# A nanobody against a bacterial zinc-finger protein

The nanobody covers a mostly helical surface of its target, a bacterial zinc-finger protein or one domain of it. This surface runs from a cluster of glutamates, across small alanines, to a leucine-rich patch.

Target sequence: MKLTPDFLKKMIRMVKMTKTEEIGCDECYDKLHEFAEMKLVGKSPEEAMPLVSDHLERCGSCREEYEALLEAMKGLEKTA

Starting nanobody: QVQLQESGGGLVQPGGSLRLSCAASGFTSGIPRMYWVRQAPEKGLEWVSTIRRDEGNILYKDSVKGRFTVSRDNAKNTLYLQMNSLKPEDAAQYYCAAVSFIHGGWLGYRGQGTQVTVSS

Predicted complex (target, then binder):
Amino acid sequence: MKLTPDFLKKMIRMVKMTKTEEIGCDECYDKLHEFAEMKLVGKSPEEAMPLVSDHLERCGSCREEYEALLEAMKGLEKTA
Amino acid sequence: QVQLQESGGGLVQPGGSLRLSCAASGFTSGIPRMYWVRQAPEKGLEWVSTIRRDEGNILYKDSVKGRFTVSRDNAKNTLYLQMNSLKPEDAAQYYCAAVSFIHGGWLGYRGQGTQVTVSS
Repeated sequence: MKLTPDFLKKMIRMVKMTKTEEIGCDECYDKLHEFAEMKLVGKSPEEAMPLVSDHLERCGSCREEYEALLEAMKGLEKTA
Repeated sequence: QVQLQESGGGLVQPGGSLRLSCAASGFTSGIPRMYWVRQAPEKGLEWVSTIRRDEGNILYKDSVKGRFTVSRDNAKNTLYLQMNSLKPEDAAQYYCAAVSFIHGGWLGYRGQGTQVTVSS
């Protein structure tokens, strides 16, 4: 296994992602707004933030928060 | 009928403070989950803060942490945003937003917004 600077950066990121695969709501909440903002402009937050995407599939509370946030931001565009 | 009305915006110098209010009416079970969202020219909608019915779930955008404080007065059905140490990049139309869960889905609401201008 080669220890280049780029490899070390990726390995540290992978360790953080692995440690957060079963992340609590706090870590998910740190990213929910970015996830929702990306979704609203038609990007793929699922690919950019896979640990958040996986958590949303597994945690009903965080999924509810995400869906509510997304609707709040969409509702801002549609408020009469 | 749900209505949200923002107020408290204005012109302030960098480093100054403003307190925004969002008066809410028409919710049958009290004020639900609330948000502050802003929109500057040439930008999309940007989330600023979330406050839920209990205060243990207050979240802030990283760039405003330590400068902005969100609170809720359930007796007055009012959401507040205290903004300190304002920067030019905070200038925007600020909206409060709410969601209700109705008929198996979420329904979002927002007010007309209040303008915050930061200039020297």

All structures and binding effects here are computed predictions, and none has been measured. Numbering is sequential along each chain and follows no antibody scheme. Each variant edits the template, meaning the best nanobody so far, and is compared with it.

## The loops over the glutamates and alanines

For Arg33→Phe, predicted binding is greatly weakened relative to the template. In the first binding loop, CDR1, Arg33 forms a salt bridge with target Glu65 and rests against target Ala68. Phenylalanine offers bulk without charge, so the missing ion pair is a plausible cause, although the variant cannot be placed reliably on the target.

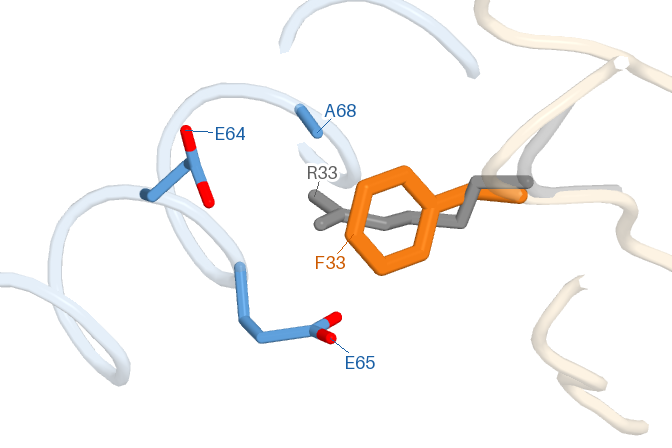
Arg33→Phe is overlaid on the template's pose, with the old side chain gray, the new one orange, and target Glu64, Glu65 and Ala68 blue. These views use one predicted model apiece and draw its polar contacts as dashes; the text counts only contacts that most of the models share.

I'd call Arg52→Asp with Trp106→Tyr a loser for predicted binding. Arg52, in CDR2, pairs with target Glu65 and hydrogen-bonds to target Tyr29, while Trp106, in CDR3, lies across target Glu64, Glu67, Ala68 and Glu71. Aspartate could repel the acidic surface and tyrosine could cover less of it, but the new pose is uncertain and the effects cannot be separated.

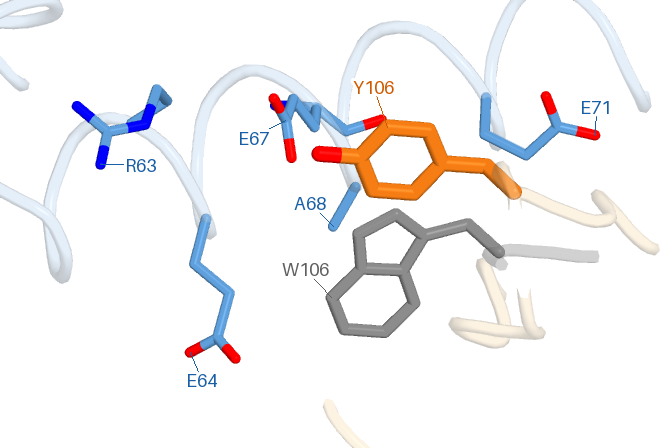
Trp106→Tyr is overlaid on the template's pose beside target Arg63, Glu64, Glu67, Ala68 and Glu71.

The bottom line on Gly108→Gln with Tyr109→Arg is poorer predicted binding. In CDR3, the Gly108 backbone hydrogen-bonds to target Glu71, whereas Tyr109 has no lasting contact. No dependable arrangement emerges for the variant, so the contacts leave the loss unexplained.

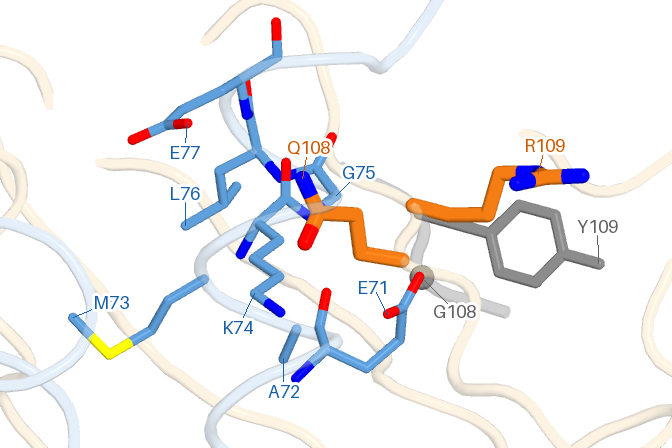
Gly108→Gln and Tyr109→Arg are overlaid on the template's pose along target residues Glu71 to Glu77.

With Tyr35→Trp, the prediction is much weaker binding than the template's. Tyr35, in CDR1, sits against target Leu69 and Ala72 and hydrogen-bonds to the backbone of that leucine. The variant's placement is unresolved, but tryptophan lacks the hydroxyl and its larger ring may fit poorly so close to the helix.

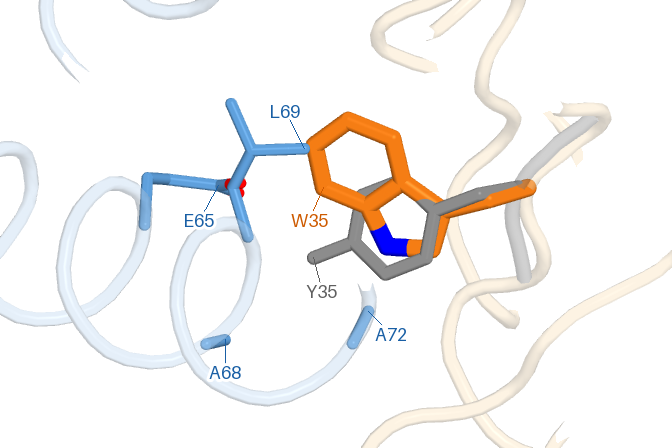
Tyr35→Trp is overlaid on the template's pose near target Glu65, Ala68, Leu69 and Ala72.

I'd call Arg52→Ser a heavy loser for modelled binding. Serine is uncharged and probably too short to reach arginine's partners, target Glu65 and Tyr29. Although the new contacts cannot be trusted, this lone edit shows that the prediction depends strongly on binder position 52.

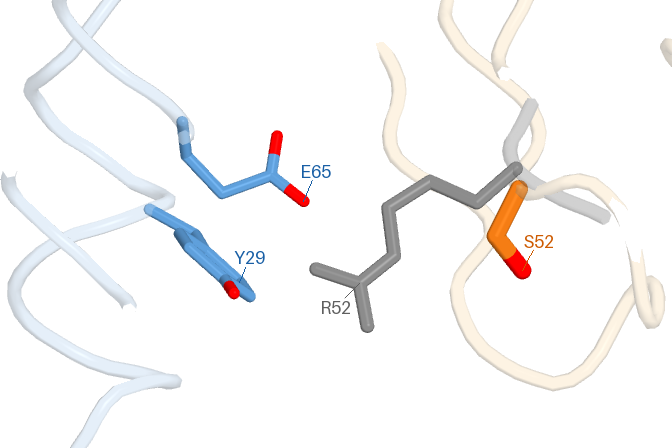
Arg52→Ser is overlaid on the template's pose beside target Tyr29 and Glu65.

Tyr35→Trp with Leu59→Ile comes down to far poorer predicted binding. The hydroxyl that meets the target Leu69 backbone is again removed, and Leu59, a CDR2 residue touching target Tyr29, changes shape. The variant has no clear pose. Since tryptophan alone already causes a large loss, we learn little about isoleucine.

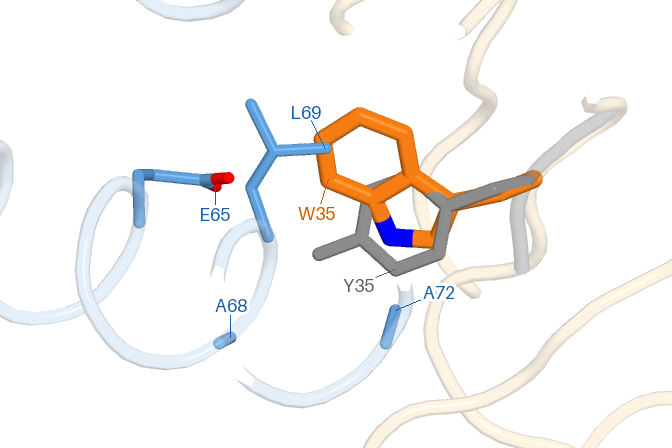
Tyr35→Trp, from the paired edit, is overlaid on the template's pose with target Glu65, Ala68, Leu69 and Ala72.

For Tyr35→Leu with Ala97→Leu, computed binding is weakened. Leucine at binder position 35 stays hydrophobic but cannot replace tyrosine's hydrogen bond to target Leu69. Ala97, in CDR3, only grazes target Ala72, and a larger residue might either fill space or crowd it. The geometry is too uncertain to decide.

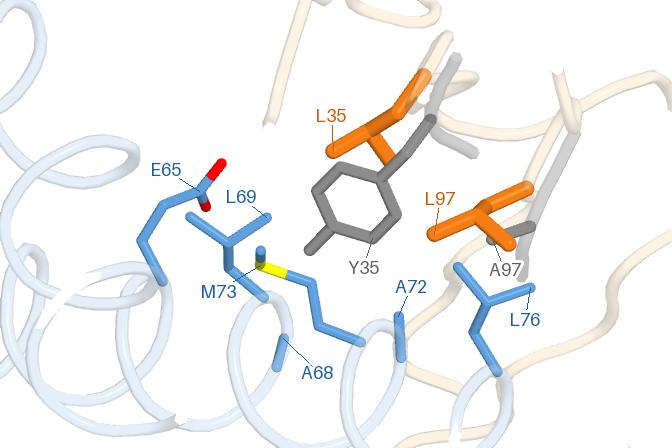
Tyr35→Leu and Ala97→Leu are shown with target Glu65, Ala68, Leu69, Ala72, Met73 and Leu76.

## CDR3 beside target Glu71

I'd call Thr28→Ile with Gly108→Asn a winner for predicted binding, and both edits enter the template. Binder position 28, in CDR1, has no persistent contact before or after. Asn108 hydrogen-bonds to target Glu71, as the glycine backbone did, and brings an amide suited to a carboxylate neighbour.

Elsewhere, binder Arg33 gains packing against target Glu64, binder Tyr35 against target Ala68, and binder Leu45 against target Leu40. Binder Leu59 loses touch with target Tyr29, and binder Trp106 with target Glu64. The interface seems to settle differently, and neither edit can take sole credit.

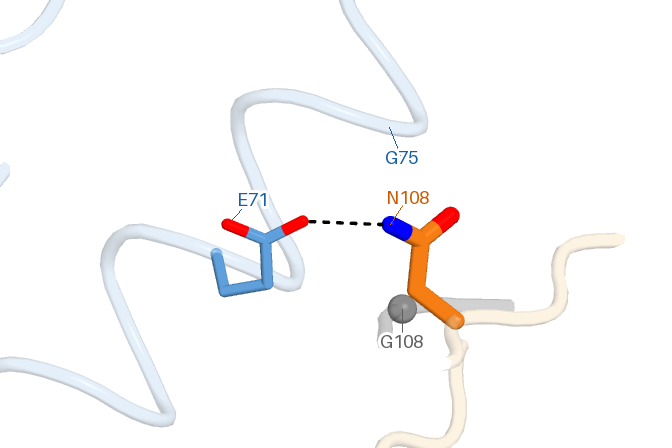
Gly108→Asn is shown with target Glu71 and Gly75.

The bottom line on Asn108→His is essentially unaffected binding in the model, so asparagine stays. Histidine keeps the hydrogen bond to target Glu71 and adds packing against target Glu71 and Gly75. Binder Arg110 also gains a hydrogen bond to the target Leu76 backbone. Extra contacts, then, need not make a better design.

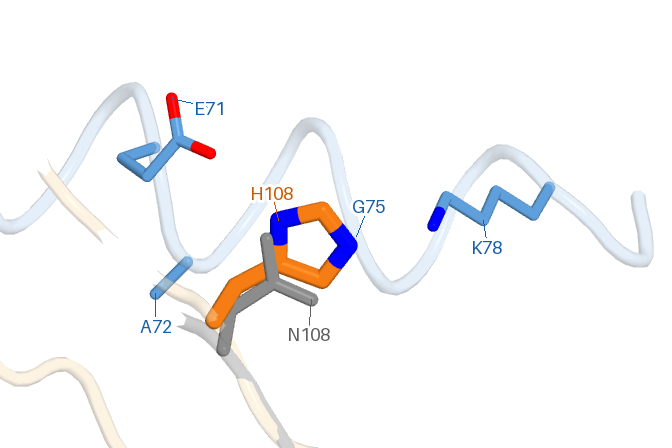
Asn108→His is shown with target Glu71, Ala72, Gly75 and Lys78.

## The acidic patch and the loops around it

With Arg52→Ser and Glu55→Gly, predicted binding falls far below the template's. Arg52 supplies a salt bridge to target Glu65, while its CDR2 neighbour Glu55 has no regular partner on the target. The variant cannot be positioned with confidence. Losing the positive charge could suffice to explain the result, and glycine evidently does not compensate.

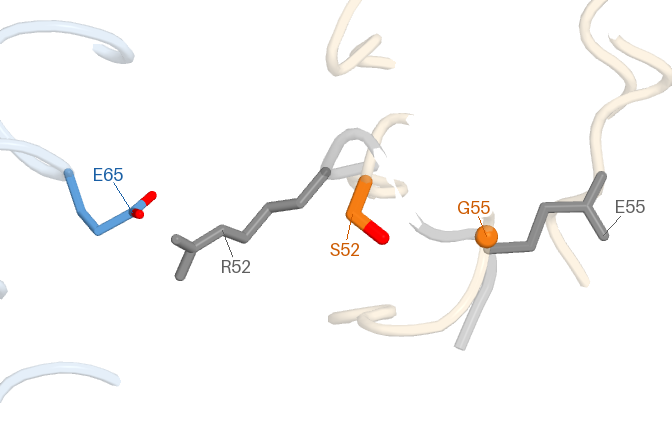
Arg52→Ser and Glu55→Gly are overlaid on the template's pose near target Glu65.

I'd call Gly30→Ser neutral for predicted binding, and the template keeps glycine. Neither residue at this CDR1 position engages the target consistently. Binder Tyr35 loses its contact with target Ala68 at no apparent cost.

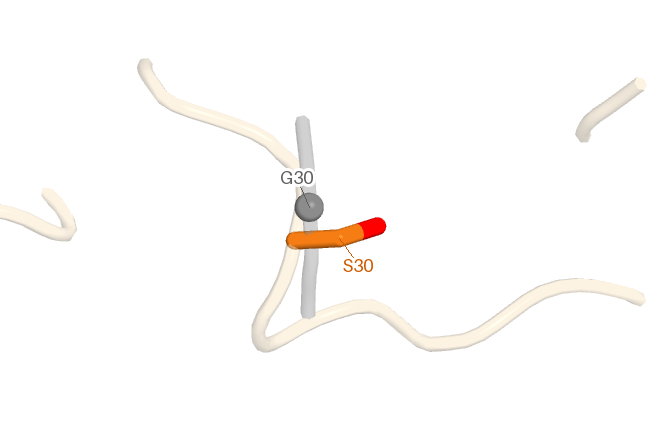
Gly30→Ser is shown with no target residue close enough to draw.

For Arg52→Ser with Phe101→Glu, the upshot is much poorer computed binding. Serine again removes the charge that pairs with target Glu65, and no convincing pose results. Phe101, in CDR3, has no stable target contact. Adding a negative charge there could be unfavourable near an acidic surface, but this pair does not isolate that effect.

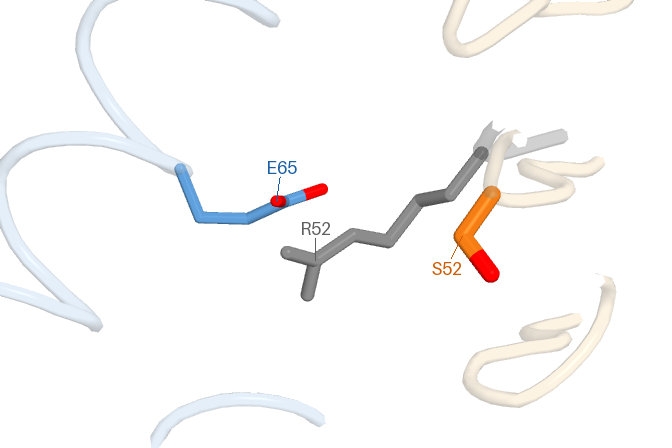
Arg52→Ser is shown with target Glu65.

The call on Arg33→Tyr with Trp106→Ser is sharply weakened predicted binding. In the current template, Arg33 forms salt bridges with target Glu64 and Glu65, and Trp106 covers target Glu67, Ala68 and Glu71. The new contacts are unresolved, but giving up a charge and a broad ring together plausibly leaves little to hold this stretch of helix.

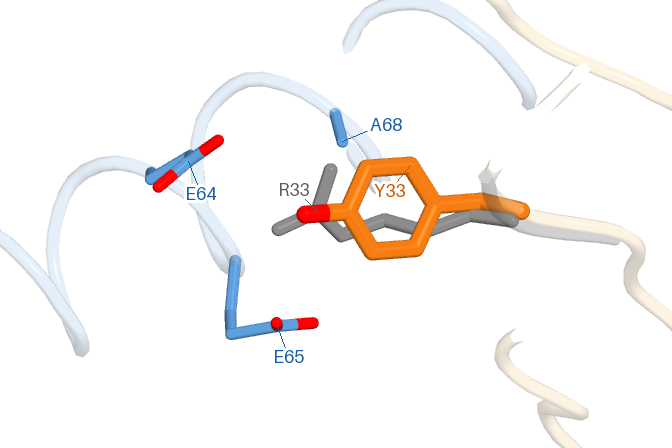
Arg33→Tyr is overlaid on the template's pose beside target Glu64, Glu65 and Ala68.

I'd call Arg33→Phe with Asn108→Leu a loser for modelled binding. Phe33 still lies against target Glu64, Glu65 and Ala68, but the salt bridges are gone. Leu108 trades the hydrogen bond to target Glu71 for packing against target Ala72 and Gly75, and binder Leu45 parts from target Leu40. Together, these changes suggest that nonpolar contact is a poor substitute for polar pairing with the glutamates.

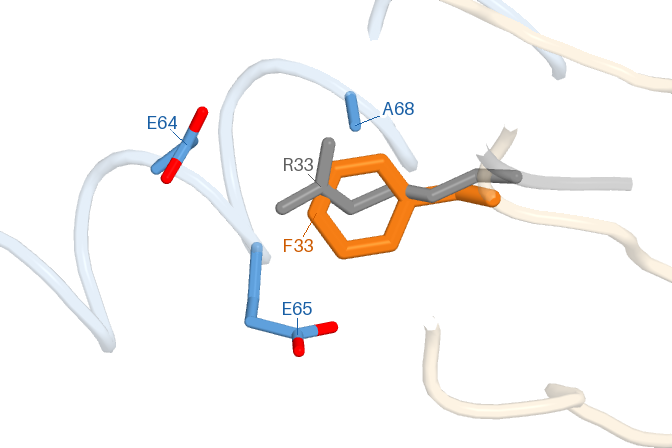
Arg33→Phe is shown with target Glu64, Glu65 and Ala68.

The bottom line on Tyr35→Val with Trp106→Gln is far poorer predicted binding. Tyr35 covers target Ala68, Leu69 and Ala72 and bonds to the helix backbone, while Trp106 also covers target Ala68 and nearby glutamates. Small alanines let large rings approach a helix closely. Valine and glutamine probably cannot reproduce that fit, though their placement is uncertain.

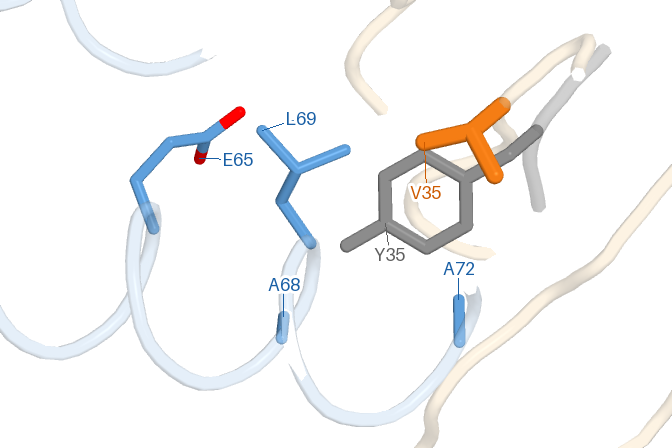
Tyr35→Val is shown with target Glu65, Ala68, Leu69 and Ala72.

For Arg33→Gln with Tyr35→Trp, expected binding is greatly weakened. Glutamine is polar but cannot form arginine's salt bridges to target Glu64 and Glu65, and tryptophan lacks the hydroxyl that reaches target Leu69. There is no reliable pose, and because Tyr35→Trp is damaging alone, glutamine's share remains unknown.

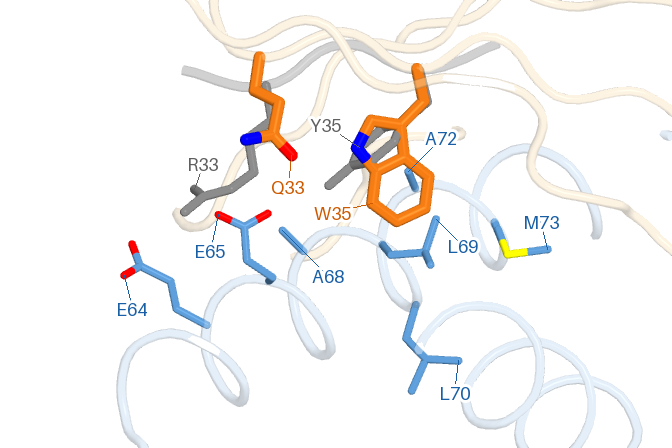
Arg33→Gln and Tyr35→Trp are overlaid on the template's pose with target Glu64, Glu65, Ala68, Leu69, Leu70, Ala72 and Met73.

## CDR3 and CDR2 near target Glu64 and Glu65

I'd call Phe101→Leu a winner for computed binding, and it joins the template. Neither side chain makes a sustained contact with the target, so the contacts do not explain the gain. An effect on the shape of CDR3 is one possibility.

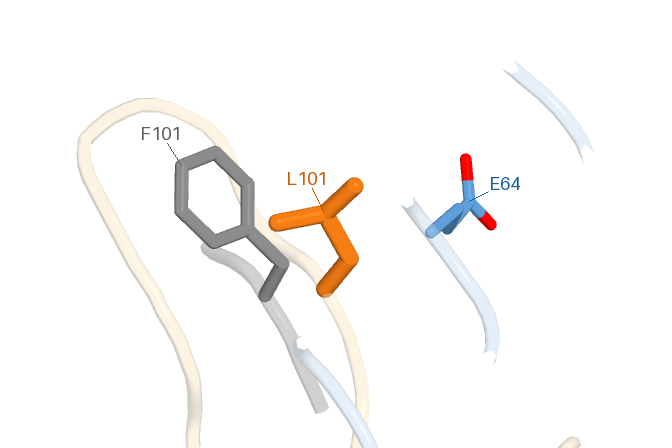
Phe101→Leu is shown with target Glu64.

Pro32→Leu with Arg52→Lys comes down to improved predicted binding, and both edits are carried forward. Lys52 preserves the salt bridge to target Glu65 and also packs against that residue. Binder position 32 has no steady contact in either form, though replacing proline could relax CDR1.

Binder Trp106 regains target Glu64, binder Asn108 adds packing against target Glu71, and binder Arg110 loses contact with target Gly75. Lysine may present its charge with a better fit, but the gain belongs to the pair.

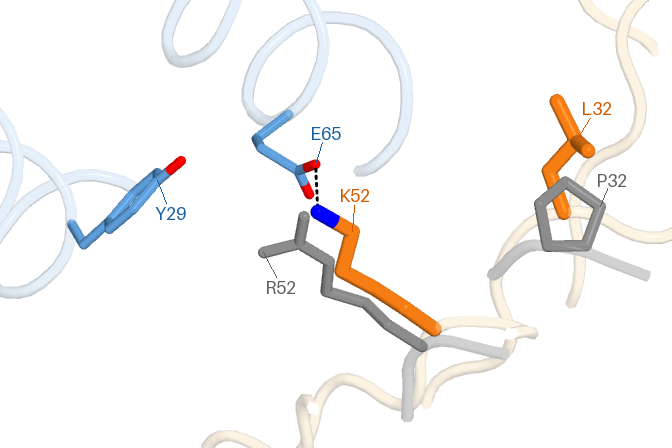
Arg52→Lys and Pro32→Leu are shown with target Tyr29 and Glu65.

With Lys52→Ser, predicted binding is weakened relative to the template, which keeps lysine. The salt bridge and packing with target Glu65 disappear, and serine finds no lasting partner. This supports the inference that binder position 52 needs both reach and positive charge.

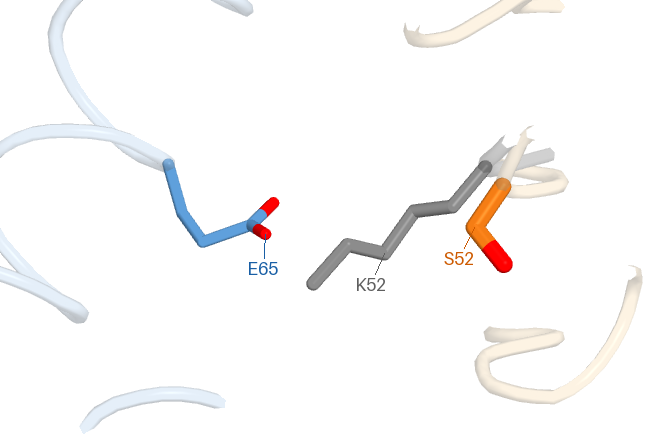
Lys52→Ser is shown with target Glu65.

## The interface as a whole

The best design overall carries Thr28→Ile, Pro32→Leu, Arg52→Lys, Phe101→Leu and Gly108→Asn. It is predicted to bind far better than the start, and its interface is modelled with confidence.

Final nanobody: QVQLQESGGGLVQPGGSLRLSCAASGFISGILRMYWVRQAPEKGLEWVSTIKRDEGNILYKDSVKGRFTVSRDNAKNTLYLQMNSLKPEDAAQYYCAAVSLIHGGWLNYRGQGTQVTVSS

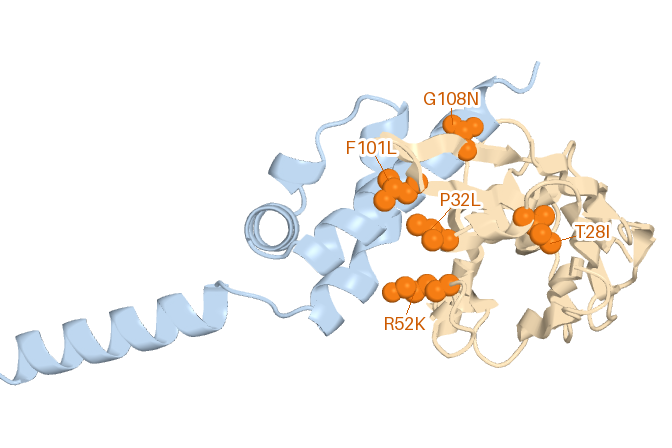
The final complex shows the target in pale blue and the binder in pale orange, with side chains that differ from the start as orange spheres.

At the acidic end of the site, the predictions favor long, positive side chains: binder Arg33 against target Glu64 and Glu65, and lysine or arginine at binder position 52 against target Glu65. Along the helix, they favor binder Tyr35, whose hydroxyl reaches the target Leu69 backbone. They also support a broad ring such as binder Trp106, although it is only ever edited alongside another residue. At binder position 108, asparagine and histidine serve about equally as hydrogen-bond partners for target Glu71.

The rest of the modelled interface is largely hydrophobic. Binder Val99 lies over target Ala68, Glu71 and Ala72, and binder Trp47 meets target His33 and Leu69. Binder Ala97 joins the framework residues Val37, Leu45, Tyr95 and Arg110 around target Leu76. No variant tests these positions individually.

The predictions argue against neutral or acidic replacements at binder positions 33 and 52, and against exchanging Tyr35 for a larger ring or an aliphatic side chain. They favor keeping that chemistry in place while varying nearby loop positions, such as 101, that can matter without steadily touching the target.